Scientist: The target is a LytTR family DNA-binding domain-containing protein from an unclassified Chitinophaga, possibly just one domain of it.

Target sequence: MNDILFVEAMENYAAIHVPDRKIITHLTLKMLQEHLPATSFVQPHKSYLVAIDKINSIEGNTLYVGAFQIPVSKYQKEETLQRILHNRFLKR

Starting nanobody, numbered sequentially along the chain: QVQLQESGGGLVQAGGSLRLSCAASGSSISGYIAGWYRQAPGKQREFVAISLLDVSRYAGSVKGRFTISRDNAKNTVYLQMNSLEPEDTAVYYCNVLMNGRDYWGQGTQVTVSA

Predicted structure:
Amino acid sequence: MNDILFVEAMENYAAIHVPDRKIITHLTLKMLQEHLPATSFVQPHKSYLVAIDKINSIEGNTLYVGAFQIPVSKYQKEETLQRILHNRFLKR
Amino acid sequence: QVQLQESGGGLVQAGGSLRLSCAASGSSISGYIAGWYRQAPGKQREFVAISLLDVSRYAGSVKGRFTISRDNAKNTVYLQMNSLEPEDTAVYYCNVLMNGRDYWGQGTQVTVSA
């Protein structure tokens, strides 16, 4: 759980990325969100669920998470940034 | 990797204004969370304001009076402090969170006299 970097939805499965490997599941992003801490994850794009604590930086519409580049949709961008800042505020 | 230098503190009468600056060197701070914290004597350091790109959040006690902003060309973060009160007296620290690590400046003293 603490090792999850992000989850990527594919057509028929989800890939849960942890350091150095990924875990394949038939669970949907919605189902995974129900089992993950809501304050620790953000959905910057309909196909991605990202652990806030694993975000390195954001440039333009791209989140940098370890070696990965995760898209941020224009419709989700302000909410995504607000969620990231809110998480930082809670962890003071 | 990144070094932060605050400036702009000083003594001001209640109701006055100050603008703090935090110049970063060594690495660009664009795209990272940056903010301001403060510590009054005998108290724990407390959150004042943070920003990421064009969004920001404020402590309730300063909301409407303080404004955080950035100048990416100068690699600098600002805190505009208006309507200052004696309770705002503290050392103000700049903070940047980069790759899971907090970087802090040395602090700048703000003193608000009645």

Colleague: All the structures and binding outcomes here are computer predictions, not measurements.

Scientist: Does Y32T weaken or strengthen the nanobody's association with the target?

Colleague: It weakens it greatly, in the prediction. Tyr32, in the binder's CDR1, lies against Asn56 and Ser57 on a target strand. With threonine, the model finds no convincing placement for the binder. The small side chain probably cannot replace the ring's broad surface, so the starting design remains the baseline.

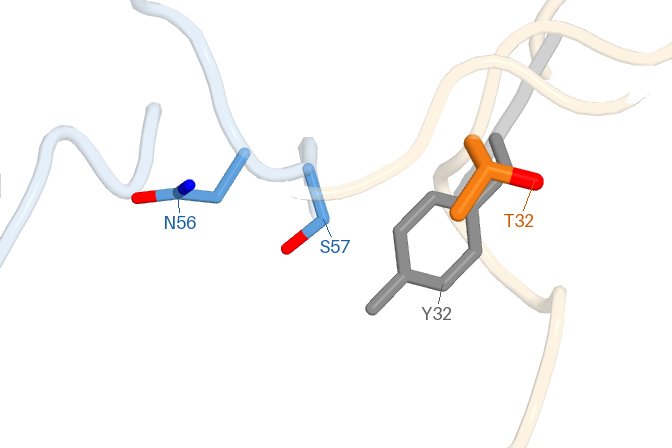
Y32T near target Asn56 and Ser57, with the old side chain in gray, the new one in orange and target residues in blue. These views use one predicted model apiece and draw its polar contacts as dashes; the description keeps to bonds found in a majority of the models.

Scientist: How does N99Y fare against the baseline?

Colleague: It is predicted to fare about equally. Asn99 in CDR3 hydrogen-bonds to the target's Asn56, whereas tyrosine rests against that residue, and binder Val55 picks up target Gln82. Either kind of contact seems acceptable here, and the baseline keeps Asn99.

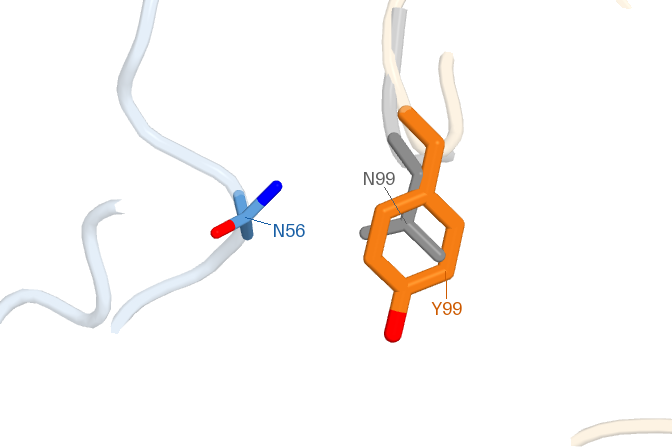
N99Y beside target Asn56.

Scientist: Is the R57K variant a stronger binder than the baseline?

Colleague: Yes, it is predicted to be stronger. Arg57 in CDR2 touches the target's helical Leu85 and His86, with a hydrogen bond to the histidine. Lysine gives up that bond but touches both residues and Phe89 too. Binder Ile50 also reaches Phe89, and Val55 meets target Gln82. The slimmer side chain may let the binder settle against the helix while keeping its positive charge. R57K joins the baseline.

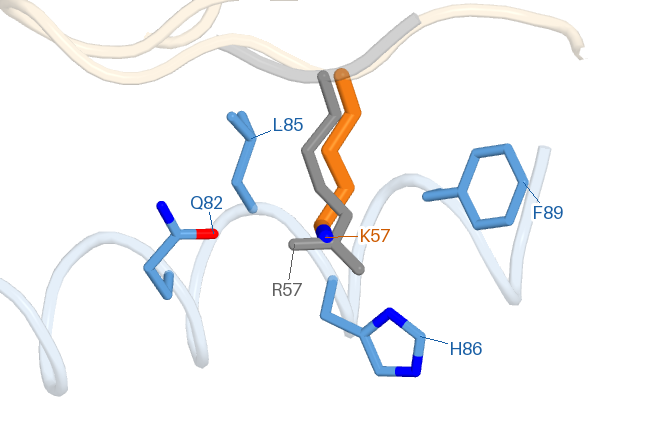
R57K with target Gln82, Leu85, His86 and Phe89.

Scientist: Compared with that new baseline, does D102A improve binding?

Colleague: No, predicted binding declines sharply. Asp102 in CDR3 forms a salt bridge with the target's Arg88. Alanine makes no lasting contact, and the hydrogen bond from binder Asn95 to Arg88 disappears too. The aspartate probably both offsets the arginine's charge and holds it in place for other partners. Asp102 stays.

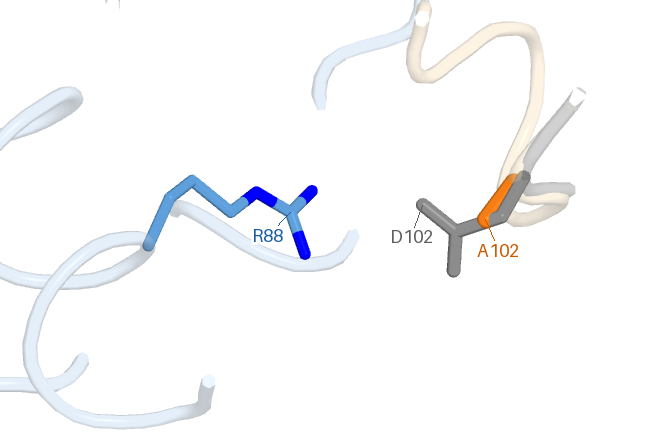
D102A opposite target Arg88.

Scientist: Does S51F loosen or tighten the binder's grip?

Colleague: It loosens the predicted grip. Ser51 in CDR2 only grazes the target's Leu85, and phenylalanine does no more, while neighboring Ile50 loses contact with target Arg88. The bulky ring may disturb the loop without adding useful surface, so serine is retained.

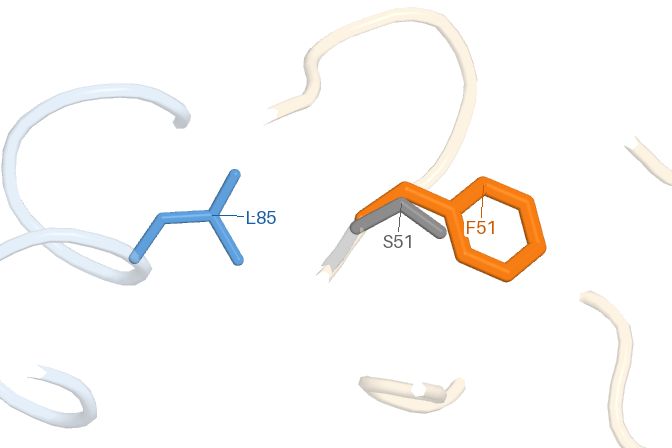
S51F near target Leu85.

Scientist: Does I33R weaken or strengthen the association?

Colleague: The model has it far weaker. Ile33 in CDR1 nestles against the target's Leu85 and Arg88, and with arginine no reliable bound arrangement emerges. A positive charge is likely unwelcome between a hydrophobic leucine and another arginine. The baseline keeps Ile33.

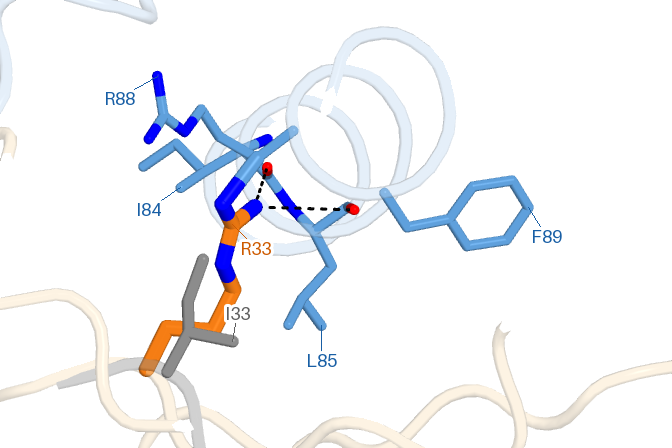
I33R among target Ile84, Leu85, Arg88 and Phe89.

Scientist: How does V55A compare with the baseline?

Colleague: It fares better in the prediction. Val55 in CDR2 touches the target's Leu81, Gln82 and Leu85, while alanine keeps only Leu81. Binder Ile50 also loses target Phe89, and Lys57 loses Leu85. Those losses don't explain the gain, though a smaller side chain might sit more comfortably against the helix. V55A is carried forward alongside R57K.

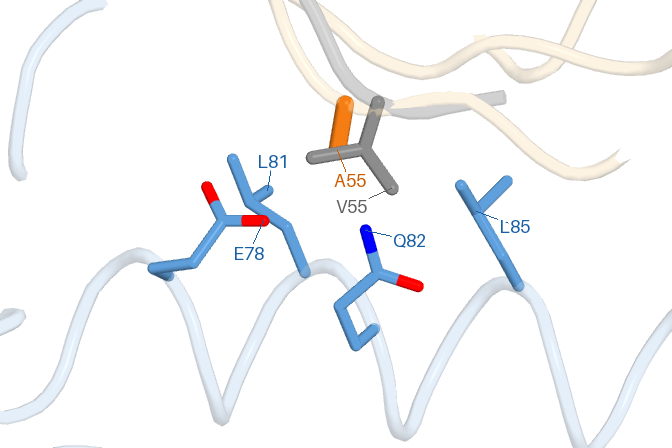
V55A with target Glu78, Leu81, Gln82 and Leu85.

Scientist: Is G31R/L97D a stronger binder than the baseline?

Colleague: No, it is predicted to be equivalent. Gly31 in CDR1 makes a backbone-to-backbone hydrogen bond with the target's Ile58. Arginine preserves it, lies along target Ile58, Glu59 and Tyr64, and forms a salt bridge with Glu59. In CDR3, Asp97 keeps leucine's contact with target Arg88 and adds a salt bridge there.

Salt bridges must repay the cost of stripping water from their charges, which may be why nothing is gained. Alternatively, one mutation could be offsetting the other. Neither is adopted from this design.

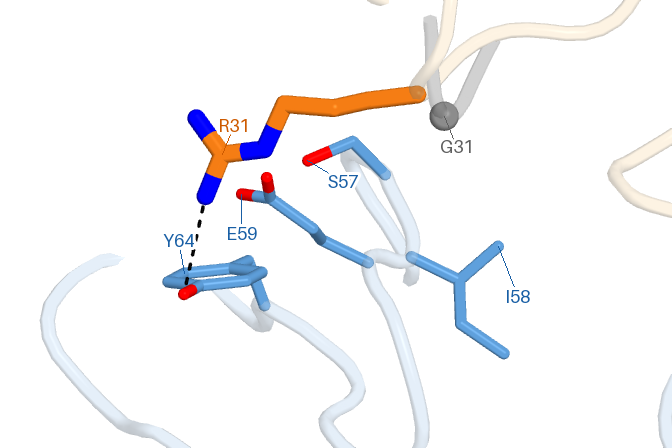
G31R with target Ser57, Ile58, Glu59 and Tyr64.

Scientist: Does G31N improve binding over the baseline?

Colleague: No, modelled binding declines. Asparagine keeps glycine's backbone bond to target Ile58 and adds contact with Ile58 and Glu59, while binder Lys57 regains target Leu85. The contacts don't account for the decline, although the neutral amide may be partly buried with little in return. The baseline is unchanged.

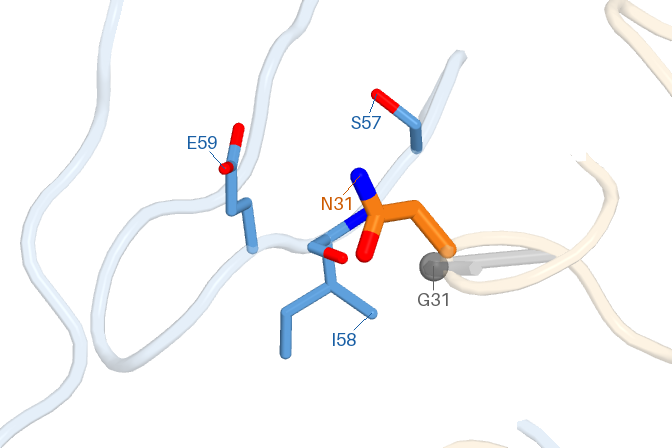
G31N with target Ser57, Ile58 and Glu59.

Scientist: Does D54G/K57L weaken or strengthen the grip?

Colleague: It is expected to weaken it. In CDR2, neither Asp54 nor its glycine replacement engages the target consistently. Leu57 touches target His86 and Phe89, as lysine does, and adds Leu85. Glycine could make the loop too flexible, or the lysine's charge could matter, but this pair cannot separate those possibilities. Both mutations are dropped.

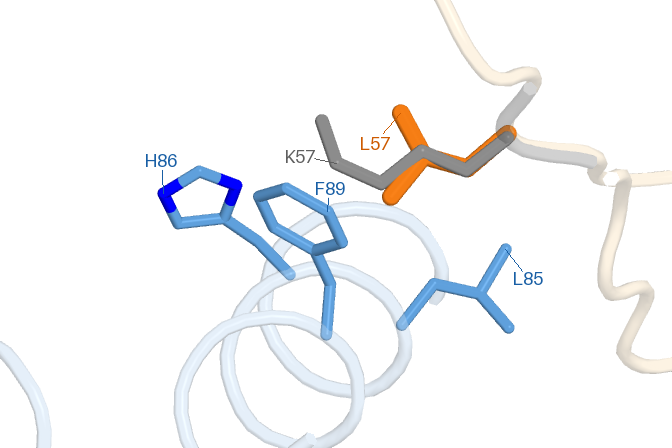
K57L with target Leu85, His86 and Phe89.

Scientist: What does G31R/I50Y do to the association?

Colleague: It strengthens it, according to the model. Arg31 keeps the backbone bond to target Ile58, spreads across Ser57, Ile58, Glu59 and Tyr64, and pairs with Glu59's negative charge. In CDR2, Ile50 touches target Leu85 and Arg88, whereas Tyr50 lies against Arg88 and Phe89, both natural partners for an aromatic ring.

Elsewhere in the binder, framework Tyr37 gains a hydrogen bond to Arg88, Lys57 regains Leu85, and Leu97 eases away from Arg88. Neither mutation can take sole credit, and both enter the baseline.

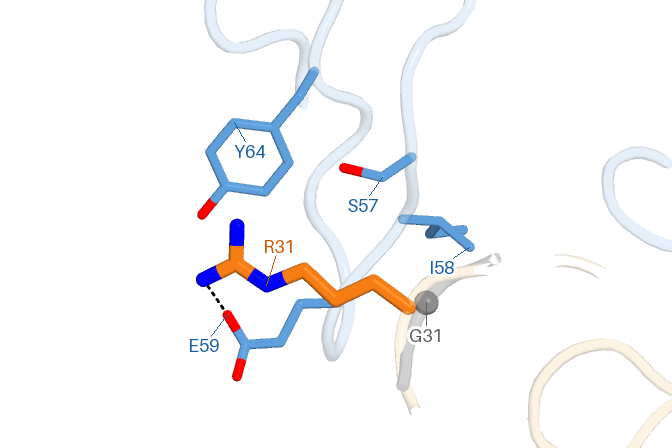
G31R alongside target Ser57, Ile58, Glu59 and Tyr64.

Scientist: How does L97I fare against this baseline?

Colleague: It is predicted to fare worse. Leu97 now only brushes the target's Arg88, and isoleucine presses against it. But binder Tyr37 and Asn95 both lose their hydrogen bonds to that arginine, and Tyr50 loses target Phe89. Isoleucine branches closer to the backbone and may nudge Arg88 away from its polar partners. Leu97 stays.

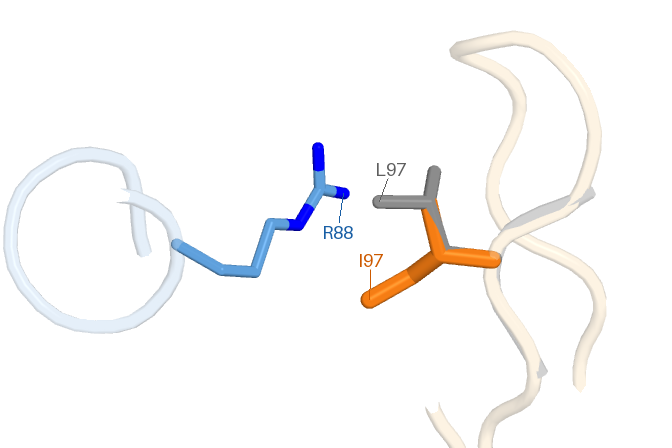
L97I beside target Arg88.

Scientist: Is A55V/K57L a stronger binder?

Colleague: No, the prediction is weaker. Valine extends alanine's contact with target Leu81 to Gln82 and Leu85, while Leu57 touches the same Leu85 and Phe89 as lysine. Binder Leu97 moves onto target Arg88, and Tyr37 loses its bond there. The result fits the earlier preference for alanine at 55, but leucine may contribute as well. The baseline keeps Ala55 and Lys57.

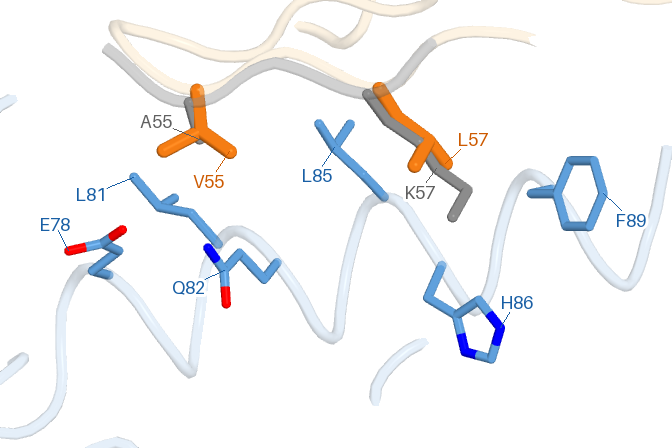
A55V/K57L with target Glu78, Leu81, Gln82, Leu85, His86 and Phe89.

Scientist: Does the D102H version bind better than the baseline?

Colleague: No, computed binding falls a long way. The salt bridge to target Arg88 is gone, and histidine finds no stable partner on the target. Binder Asn95 loses its bond to Arg88, and Tyr50 parts from target Phe89. Since both small alanine and polar histidine do so poorly, the negative charge is probably what counts. Asp102 remains.

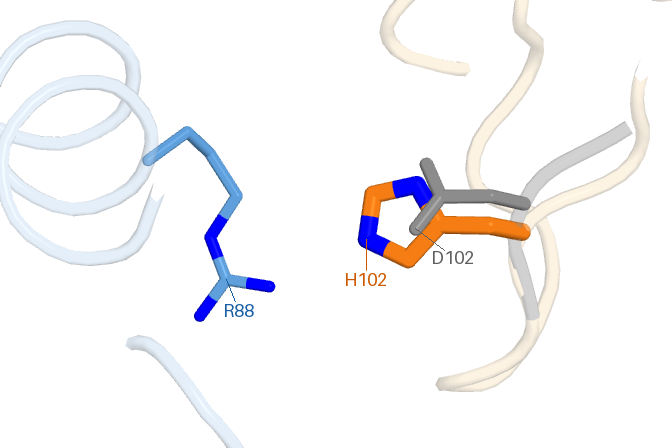
D102H opposite target Arg88.

Scientist: Does R31N loosen or tighten the grip?

Colleague: It loosens it in the model. Asparagine retains the backbone bond and still touches target Ile58 and Glu59, but gives up Ser57, Tyr64 and the Glu59 salt bridge. Binder Tyr37 also loses target Arg88 as Leu97 moves against it. This single mutation suggests that arginine's reach and charge are useful here, so Arg31 stays.

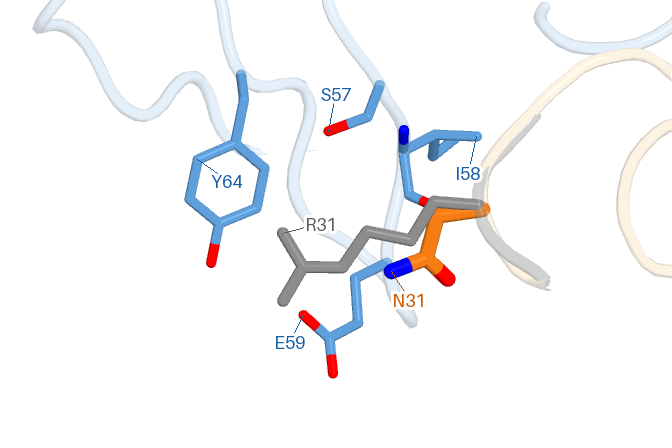
R31N with target Ser57, Ile58, Glu59 and Tyr64.

Scientist: Does R31N/I33V weaken or strengthen the association?

Colleague: It weakens the predicted association greatly. Asn31 gives up the same contacts as before, and Val33 holds target Leu85 but no longer reaches Arg88. Binder Tyr50 gains a hydrogen bond to Arg88 but loses target Phe89, and Tyr37 loses its bond to Arg88. The drop exceeds that of R31N alone, suggesting that isoleucine's extra carbon fills useful space, at least in this background. Neither mutation is kept.

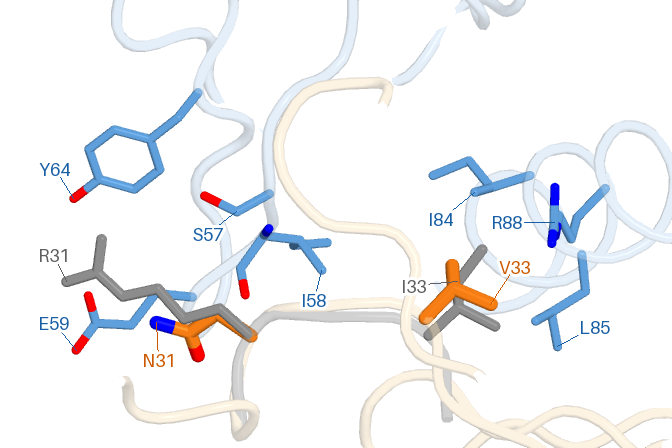
R31N/I33V with target Ser57, Ile58, Glu59, Tyr64, Ile84, Leu85 and Arg88.

Scientist: How does R31F fare against the baseline?

Colleague: Far worse, by the prediction. Phenylalanine keeps the backbone bond and contact with target Ile58 and Glu59, but loses Ser57, Tyr64 and the salt bridge. Binder Tyr37 again loses target Arg88, and Asp54 comes near the like-charged target Glu78. A rigid, nonpolar ring probably suits Glu59's carboxylate even less than asparagine does. The baseline retains Arg31.

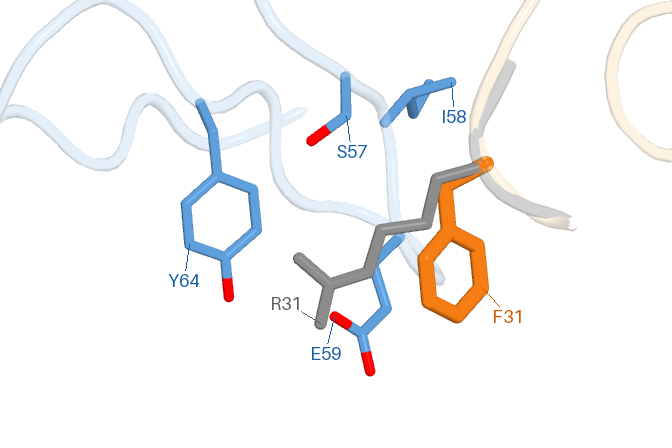
R31F with target Ser57, Ile58, Glu59 and Tyr64.

Scientist: Is Y50F a stronger binder than the baseline?

Colleague: No, it is predicted to be on a par. Phenylalanine sits against the target's Arg88 and Phe89 just as tyrosine does, so the hydroxyl seems dispensable. Binder Asp54 approaches target Glu78 here too, without an evident net penalty, which makes that repulsion a doubtful explanation for R31F. Tyr50 stays.

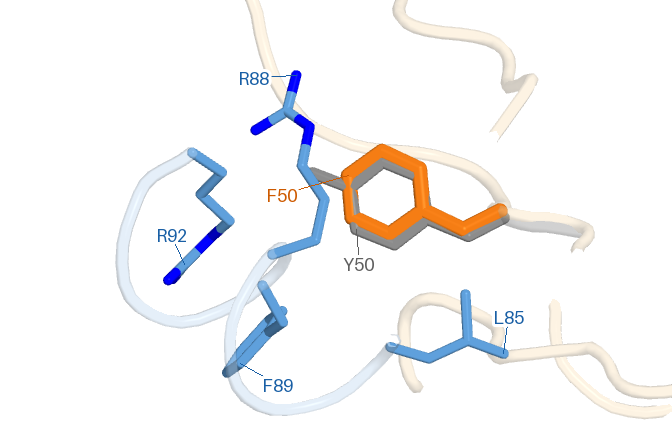
Y50F with target Leu85, Arg88, Phe89 and Arg92.

Scientist: Which design is best overall?

Colleague: The one carrying G31R/I50Y/V55A/R57K. It is predicted to bind far better than the starting nanobody, and the model is confident of its interface.

Final sequence: QVQLQESGGGLVQAGGSLRLSCAASGSSISRYIAGWYRQAPGKQREFVAYSLLDASKYAGSVKGRFTISRDNAKNTVYLQMNSLEPEDTAVYYCNVLMNGRDYWGQGTQVTVSA

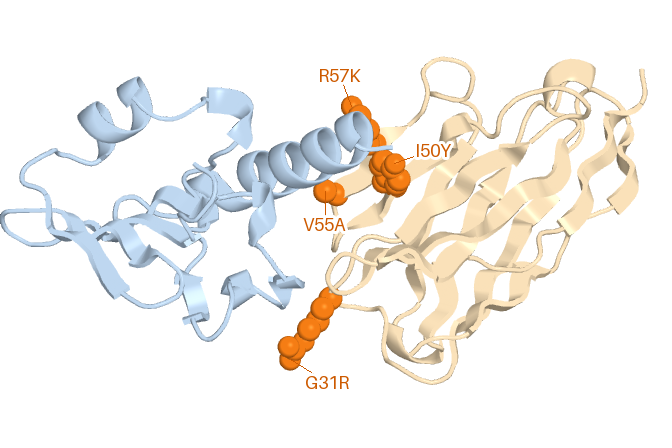
The whole final complex, with the target in pale blue, the binder in pale orange and the side chains that differ from the start as orange spheres.

Scientist: So what does this target want from a binder?

Colleague: The predictions favor surrounding the target's Arg88 with an aspartate at binder position 102 and hydrogen bonds from Asn95 and Tyr37. Isoleucine at 33 and an aromatic ring at 50, either tyrosine or phenylalanine, sit against the same arginine.

Along the target's strand, they favor a backbone bond to Ile58, with arginine at binder position 31 reaching Glu59 and Tyr32 resting on Ser57. Binder Leu52 and Leu53 cover target Ile58 and Leu81, with Leu52 also reaching Ile84 and Leu85. Framework Phe47 meets target Phe89 and Arg92, and the backbone of binder Ser56 bonds to target Gln82, though none of those positions is varied here. Against the helical surface, alanine is favored over valine at binder position 55, and lysine over arginine at 57.

They disfavor removing the binder's charge at 102, putting arginine or probably valine at 33, and shrinking Tyr32 to threonine. The same goes for phenylalanine at 51, asparagine or phenylalanine at 31, and isoleucine at 97. Extra contacts alone are a poor guide to predicted binding, especially when they come at the expense of the hydrogen bonds around the target's Arg88.